Engineer: The target is replication factor A protein 3 from Lipomycetaceae, possibly just one domain of it: MNADGICPRVNAQYLKPYTESVVRLIGRVTQVNGDTAILDAAGSVTVHSTRDLVFTEGQIFEITGRVNADLSVKALDGINHGSDGNMDNVNKMVELVQRHKAFYYNI

The starting binder is a nanobody of 123 residues: QVQLQESGGGLVQPGGSLRLSCAASGDGFSKYDMGWYRQAPGHQRELVAVKFSDGRTKYTESVKGRFTISRDNARKMVYLQMNSLKPEDTAVYYCNALLLGFLGGFPEAGEYWGQGTQVTVSS

The two are predicted to dock like this:
């Protein structure tokens, strides 16, 4: 979270600057292994679930989570958006906000 | 998609005022987050002010209290009222529009810029 309580929107290409920070990630589940899932978000991101978050392969999840040093994400909350969605548009949105951080985030 | 055209720039003395206008064409103007940026010679383009589609505003620190951003969705206009102008406000001012897309692909995420209008503050 930044000073305004806003979670930056990221994907696999923008995780590294946000280690130890809480971020917002949208991705499609490609693999589920117990409490861990692989999400496709302009690259593969490993996401570790909470006890209340159940991943389903093929579904698009919006994750609020903390970025670990290994660039995996520990989910704090998640929203299942179903299987229908335009990940290309999501990735365009992430690029837009990351190029305009002063506009959307106070950094 | 949207097209943007700025106007209202010019030469003004320190302490003077100018009002910049940004005319938009195209559909969906009320959904866009609108901003003013400026670029002085030898400097990177910097954010000046934002008028979000939800009505919130944001200003860079150096212009707070002197500049006011506003928008008129019916006329598809964005304005920047600039008071108490200083030589360091000299720059090309750009209007921009950002549309954060939605998961379903409508609207599509987009970024649009005007061509800029020159503001020169000099005695």
């Amino acid at each position: 979270m930044n000073a305004d309580g806003i979670c930056p929107r990221v994907n696999a290409q923008y995780l590294k600057p946000y280690t130890e920070s809480v971020v917002r990630l949208i991705g499609r589940v490609t693999q589920v292994n117990g409490d861990t899932a692989i999400l496709d978000a302009a690259g593969s991101v490993t996401v570790h679930s909470t006890r209340d978050l159940v991943f389903t392969e093929g579904q698009i999840f919006e994750i609020t989570g903390r970025v670990n040093a290994d660039l995996s994400v520990k989910a704090l909350d998640g929203i299942n958006h179903g299987s229908d969605g335009n990940m290309d548009n999501v990735n365009k949105m992430v690029e837009l906000v990351q190029r305009h951080k002063a506009f959307y985030y106070n950094i | 998609q949207v097209q943007l055209q700025e106007s209202g720039g010019g030469l003004v003395q320190p302490g003077g005022s100018l009002r910049l206008s940004c005319a938009a064409s195209g559909d969906g103007f009320s959904k866009y987050d609108m901003g003013w940026y400026r670029q002085a010679p030898g400097h990177q383009r910097e954010l000046v002010a934002v008028k979000f589609s939800d009505g919130r505003t944001k200003y860079t620190e150096s212009v707070k209290g002197r500049f006011t951003i506003s928008r008129d969705n019916a006329r598809k206009m964005v304005y920047l009222q600039m008071n108490s102008l200083k030589p360091e406000d000299t720059a090309v001012y750009y209007c921009n529009a950002l549309l954060l897309g939605f998961l379903g692909g409508f609207p599509e995420a987009g970024e649009y810029w005007g061509q800029g209008t020159q503001v020169t503050v000099s005695s």

With each chain numbered sequentially, not by an antibody scheme, where does the binder sit?

Analyst: On a largely helical, hydrophobic patch. Binder Leu47 in the framework and Val50 and Phe52 in CDR2 lie against target Phe103, with Phe52 also reaching target Tyr104. Binder Lys58 hydrogen-bonds to target Asn106 and the backbone of Ala102 and Phe103. In CDR3, Leu98 meets target Leu96 and Tyr104, and Leu100 meets target Met93. All structures and binding effects here come from prediction, not laboratory measurement.

Engineer: Take that as the working design and judge the Leu100Lys variant: does binding drop?

Analyst: Yes, predicted binding drops. Leu100 rests on target Met93. Lysine keeps that contact, adds target Val97 and Arg9, and hydrogen-bonds to Arg9 through its backbone. A positive charge beside arginine and hydrophobic side chains probably costs more than those contacts return.

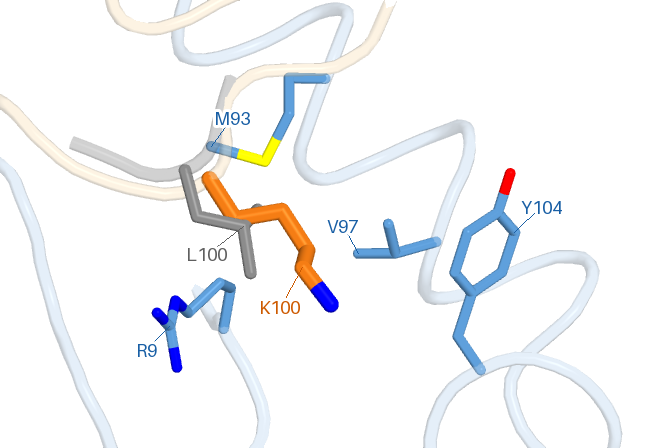
Leu100Lys near target Arg9, Met93, Val97 and Tyr104, with the old side chain gray, the new one orange and target residues blue. The close-ups each come from a single predicted structure, whose polar contacts are dashed; the description keeps to bonds found in a majority of the models.

Engineer: Is the variant with Gly101Pro and Gly110Asp a poorer binder than the working design?

Analyst: No, it is predicted to be about equivalent, and is not carried forward. Neither CDR3 glycine has a lasting contact, and Pro101 and Asp110 only graze target Met93 and Leu96, respectively. The binder shifts, bringing its Phe106 to target Gly85 and its Glu108 to Asn89 and Lys92, without net benefit.

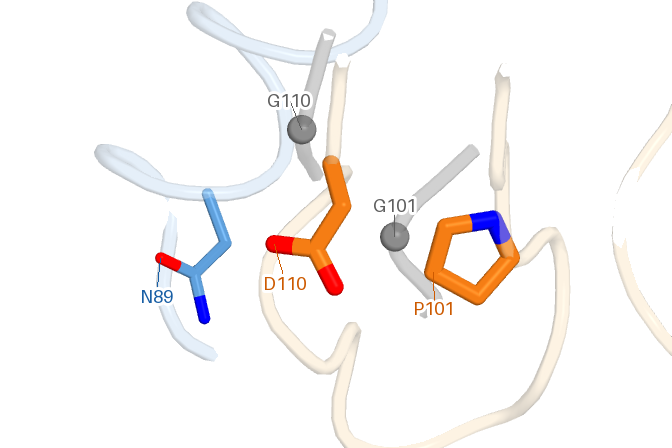
Gly101Pro and Gly110Asp, with target Asn89.

Engineer: How does Asp33Leu affect recognition of the target?

Analyst: Predicted recognition suffers. Asp33, in CDR1, has no consistent contact, and leucine only brushes target Tyr104. CDR3 gains contacts as the binder moves, but its Leu98 leaves target Leu96. Extra hydrophobicity here seems to buy little.

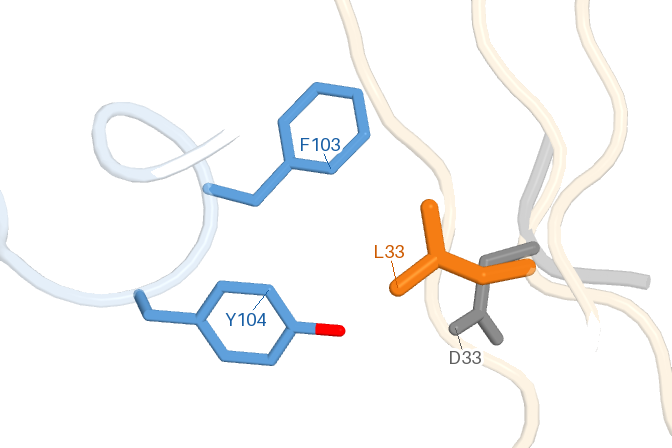
Asp33Leu beside target Phe103 and Tyr104.

Engineer: Imagine a version differing only by Leu98Met and Gly110Leu. How does its affinity compare?

Analyst: Predicted affinity is lower. Met98 adds target His100 and Phe103 to leucine's partners, while Leu110 skims target Leu96. However, the binder repositions, its Phe52 losing target Tyr104 and its Leu100 losing Met93. Either substitution could be responsible.

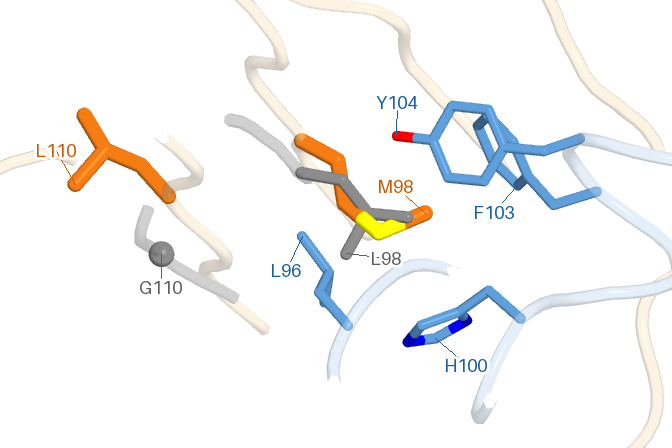
Leu98Met and Gly110Leu with target Leu96, His100, Phe103 and Tyr104.

Engineer: Judge Met34Tyr together with Leu98Ser: does binding drop?

Analyst: Yes, sharply in the prediction, and the binder docks differently. Position 34 in CDR1 stays off the target, while small, polar Ser98 gives up leucine's hold on target Leu96 and Tyr104. That loss is a plausible cause, though Tyr34 may contribute.

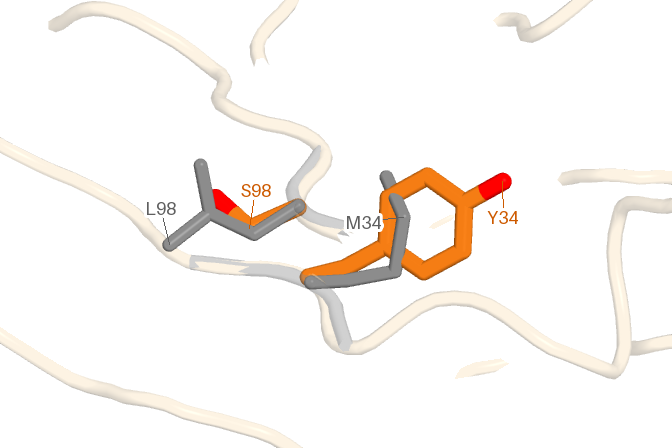
Leu98Ser and Met34Tyr, with no target residue close enough to draw.

Engineer: Does Leu98Phe make a poorer binder?

Analyst: Yes, a far poorer one in the model. Phenylalanine keeps target Leu96 and Tyr104 and adds His100 and Phe103, but the binder is displaced. I infer that this spot suits leucine's size and shape better than a rigid ring.

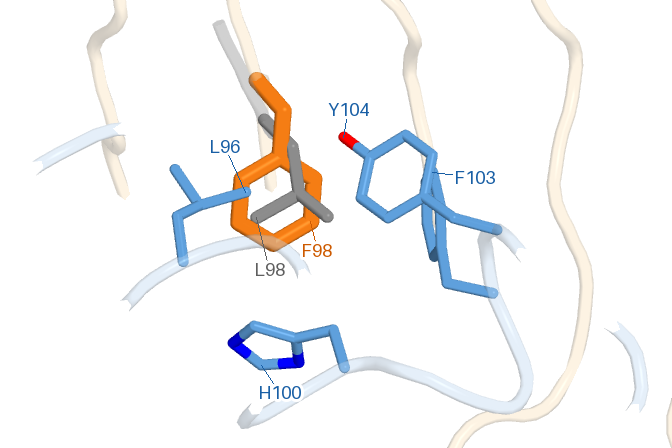
Leu98Phe among target Leu96, His100, Phe103 and Tyr104.

Engineer: What do Asn96Gly and Leu99Ile together do to recognition?

Analyst: Modelled recognition suffers. Neither original CDR3 residue holds the target, Gly96 stays clear too, and Ile99 just grazes target Leu96. The binder moves, and its Lys58 loses the hydrogen bond to the target's Phe103 backbone. Altered loop shape is a possible cause, from either substitution.

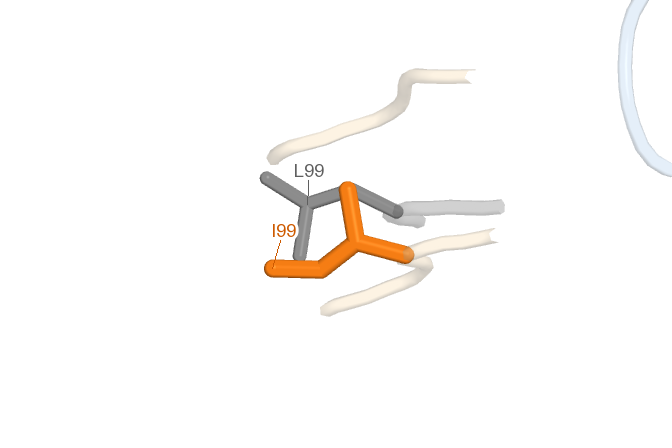
Leu99Ile, with no target residue near enough to show.

Engineer: Imagine Leu98Tyr with Gly104Phe. How does affinity compare?

Analyst: Expected affinity is much lower, and there is no reliable placement from which to read new contacts. Tyrosine replaces the leucine against target Leu96 and Tyr104, echoing the ring problem of Leu98Phe. But binder Gly104, though not a contact, may give CDR3 flexibility that phenylalanine removes.

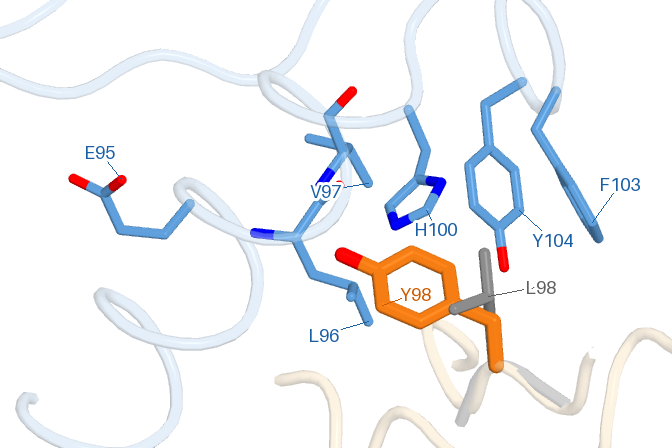
Leu98Tyr overlaid on the earlier design's pose, near target Leu96, His100, Phe103 and Tyr104.

Engineer: Judge Phe52Leu: does binding drop?

Analyst: Yes, computed binding drops. Leucine still meets target Phe103 and Tyr104, and a shift brings binder Asp33 to Tyr104 and Pro107 to target Val90. A broad aromatic face probably fits those two target rings better than a smaller, branched side chain.

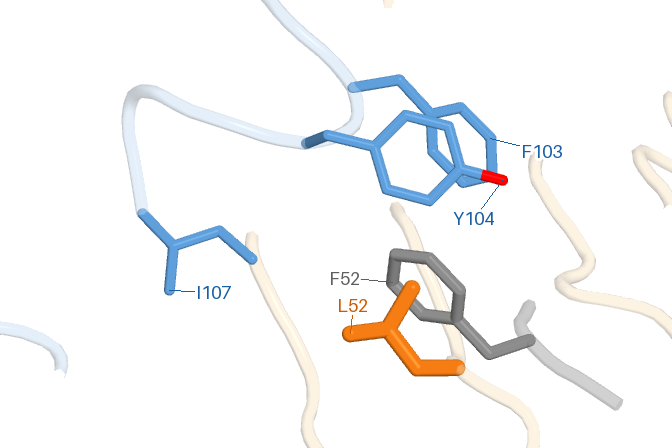
Phe52Leu with target Phe103, Tyr104 and Ile107.

Engineer: Is the Leu103Phe variant a poorer binder?

Analyst: No, it is predicted to bind better, and becomes the working design. Binder Leu103, in CDR3, only brushes target His81, and its replacement has no lasting contact. As the binder resettles, its Phe102 gains target Ile60 and Met93 and its Phe106 gains Asp84, though Leu98 leaves target Leu96. The benefit appears indirect, perhaps through loop shape.

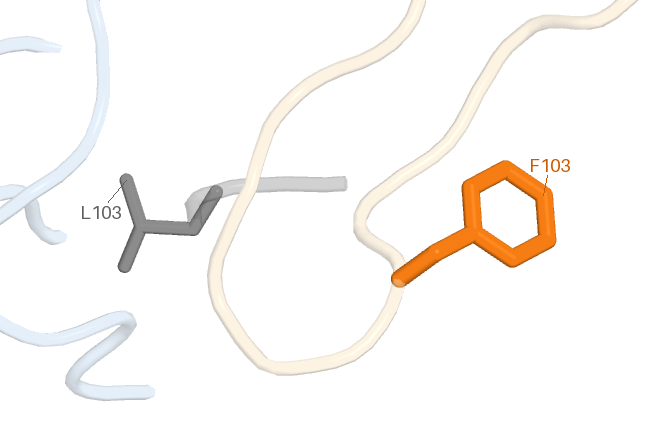
Binder Leu103Phe, with no target residue within drawing range.

Engineer: How does Leu99Tyr affect recognition?

Analyst: Predicted recognition suffers badly. Neither side chain holds the target. Despite some new contacts elsewhere, binder Asp33 loses the working design's hydrogen bond to target Tyr104, and binder Phe102 loses target Ile60 and Val90. The larger ring may disturb how CDR3 presents its other residues.

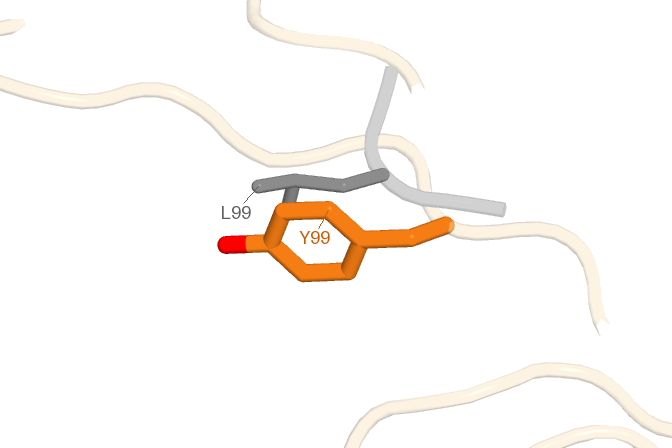
Leu99Tyr, with no target residue close enough to appear.

Engineer: Imagine the working design with only Val50Ile. How does affinity compare?

Analyst: Modelled affinity is much lower. Both side chains lie against target Phe103, and binder Lys58 now does too. But binder Asp33 loses that ring, Leu47 loses target Ala102, and Trp113 loses target His100. In this setting, the extra carbon may unsettle neighbouring contacts.

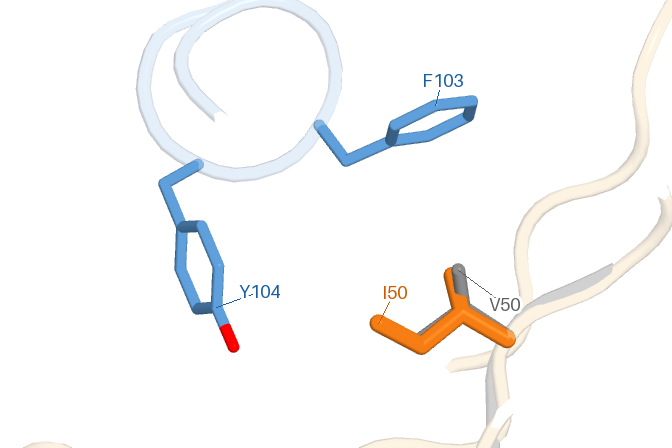
Val50Ile beside target Phe103 and Tyr104.

Engineer: Judge Asn96Tyr with Leu100Gly: does binding drop?

Analyst: Yes, predicted binding falls steeply. Tyr96 turns asparagine's glancing contacts with target His100 and Phe103 into firm ones, hydrogen-bonding to His100. But Leu100 covers target Met93, Leu96, Val97 and Tyr104 in the working design, and glycine hardly reaches them. Uncovering that patch probably hurts, though Tyr96 may share the blame.

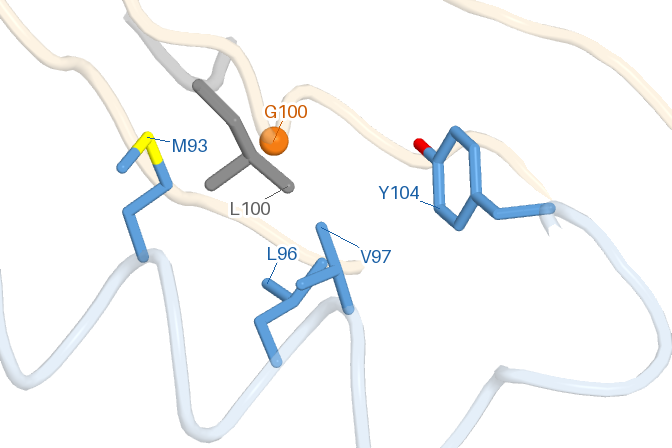
Leu100Gly with target Met93, Leu96, Val97 and Tyr104.

Engineer: Does Val50Ile with Leu100Tyr make a poorer binder?

Analyst: No, the prediction is a better binder, and both substitutions enter the working design. Ile50 stays against target Phe103. Tyr100 keeps all of leucine's partners and adds contact and a hydrogen bond with target Arg9. Binder Ala109 gains target Leu96 and Glu111 gains His100, although binder Tyr37 loses a hydrogen bond to His100.

Since Val50Ile alone fares much worse, tyrosine makes the difference alongside Ile50. Its ring plausibly covers the hydrophobic patch while offering polarity without lysine's charge. How it would fare with Val50 is unknown.

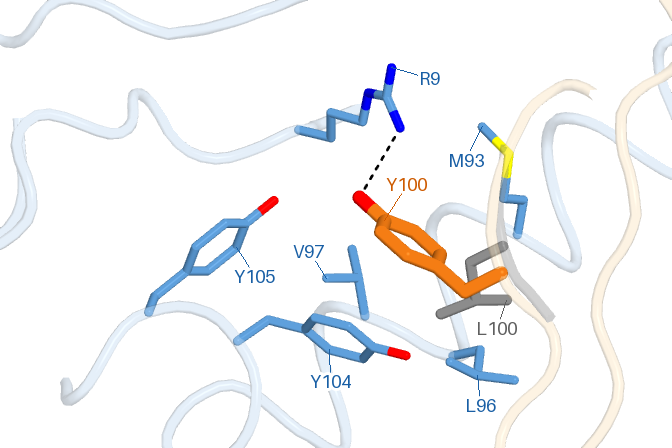
Leu100Tyr among target Arg9, Met93, Leu96, Val97, Tyr104 and Tyr105.

Engineer: What does Gly110Pro do to recognition?

Analyst: Computed recognition suffers severely, with no dependable docking. Gly110 only skims target Leu96, so lost contact explains little. Proline may force an unsuitable backbone shape between binder Ala109 and Glu111, which both engage the target.

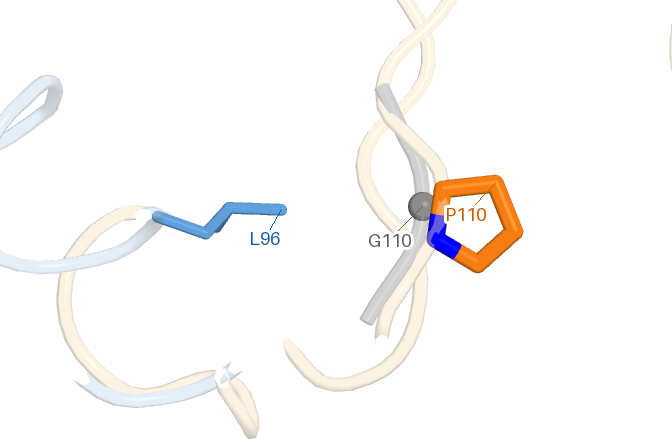
Gly110Pro overlaid on the earlier design's pose, beside target Leu96.

Engineer: Imagine Phe52Ile with Glu111Gly. How does affinity compare?

Analyst: Predicted affinity is far lower, and the binder's position is uncertain. The pair removes the ring against target Phe103 and Tyr104, and the CDR3 carboxylate that forms a salt bridge with target Arg99 and a hydrogen bond with His100. Their separate costs cannot be told apart.

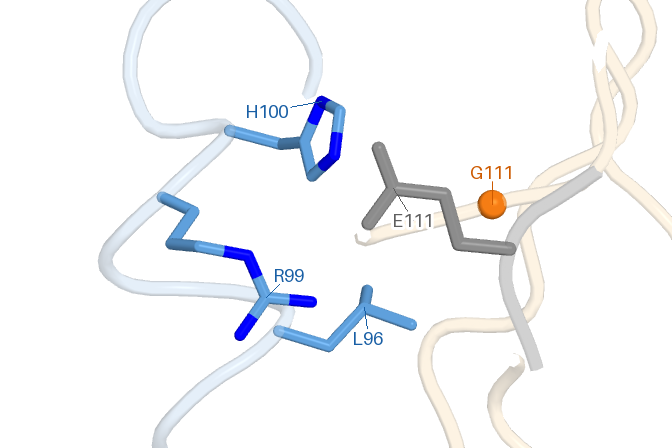
Glu111Gly overlaid on the earlier design's pose, near target Leu96, Arg99 and His100.

Engineer: Judge Tyr100Leu with Phe102Tyr: does binding drop?

Analyst: Yes, modelled binding drops heavily. Leu100 keeps target Met93, Val97 and Tyr104 but loses Arg9 and Leu96. Binder Phe102 nestles among target Ile26, His81, Val90 and Met93, whereas Tyr102 retains only His81, perhaps because a hydroxyl suits that greasy site poorly. Binder Asp33, Tyr37 and Phe52 also lose target Phe103. Leu100 with Ile50 has already fared badly, so Tyr102's own cost is unclear.

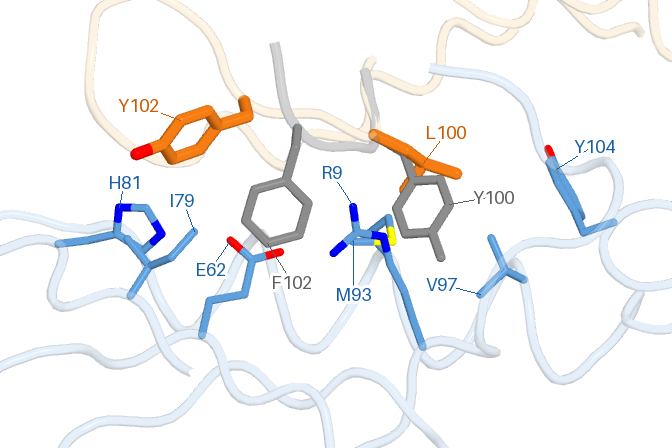
Tyr100Leu and Phe102Tyr near target Arg9, His81, Met93, Val97 and Tyr104.

Engineer: Is the Ile50Lys variant a poorer binder?

Analyst: Yes, it is predicted to be far poorer. Isoleucine lies against target Phe103, while lysine finds no stable partner and the binder adopts another orientation. Burying a charge against that ring is probably too costly.

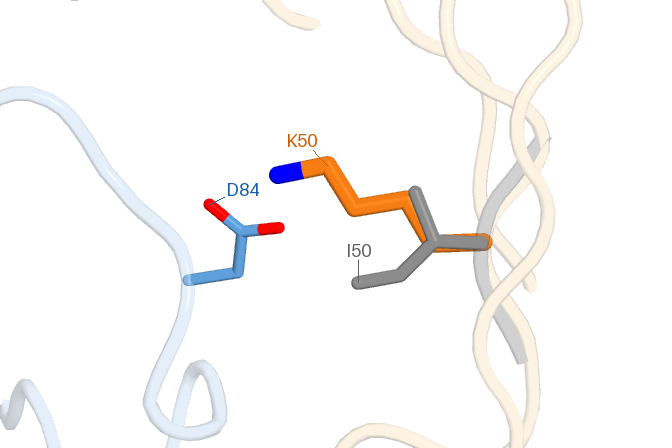
Ile50Lys with target Asp84.

Engineer: How does Glu111Ser affect recognition?

Analyst: Predicted recognition suffers greatly. Serine lacks the charge and reach for glutamate's bonds to target Arg99 and His100, and sits by Lys92 and Met93 instead. The binder slides, its Asp33 losing target Phe103 and Tyr104. This suggests that Glu111 helps hold the whole interface in register.

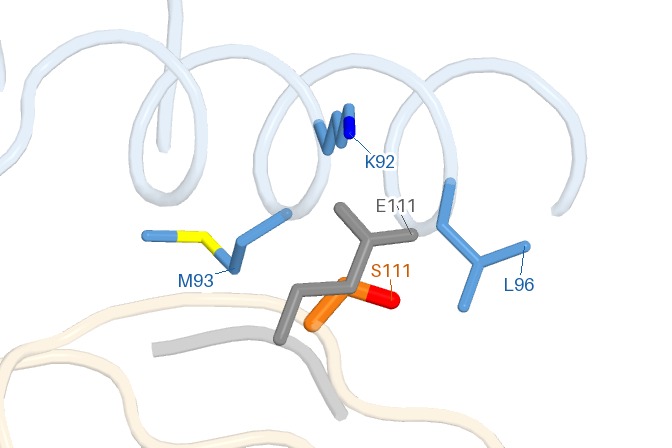
Glu111Ser near target Lys92, Met93 and Leu96.

Engineer: Which design is best overall?

Analyst: The one carrying Val50Ile, Leu100Tyr and Leu103Phe. It is predicted to bind far better than the start, with a confidently modelled interface: QVQLQESGGGLVQPGGSLRLSCAASGDGFSKYDMGWYRQAPGHQRELVAIKFSDGRTKYTESVKGRFTISRDNARKMVYLQMNSLKPEDTAVYYCNALLYGFFGGFPEAGEYWGQGTQVTVSS

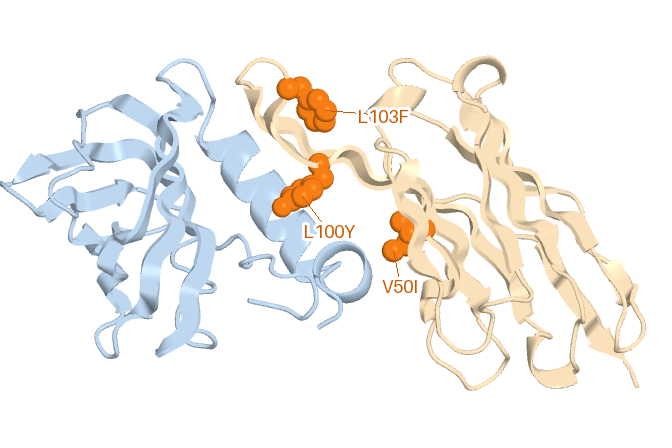
The final complex, with the target pale blue, the binder pale orange and side chains that differ from the start as orange spheres.

Engineer: What does this target want from a binder?

Analyst: The predictions favor hydrophobic cover for target Phe103 and Tyr104, supplied by binder Tyr37, Leu47, Ile50, Phe52 and Leu98. They prefer an aromatic ring at 52, leucine at 98, and a branched hydrophobic residue at 50, with isoleucine succeeding only alongside Tyr100. That tyrosine spans target Met93, Leu96, Val97 and Tyr104 and bonds to Arg9. Binder Phe102 fills the neighbouring site by target Ile26 and Val90, and binder Phe103 seems to help indirectly.

Among polar contacts, they favor binder Glu111 against target Arg99 and His100, and Asp33 hydrogen-bonded to target Tyr104. Binder Lys58 also forms a salt bridge with target Asp4, though no variant tests it.

They argue against lysine at binder positions 50 and 100, rings at 98, tyrosine at 99, proline at 110, and shortening Glu111. Extra contacts alone are a poor guide, because several variants gain them and still lose predicted affinity.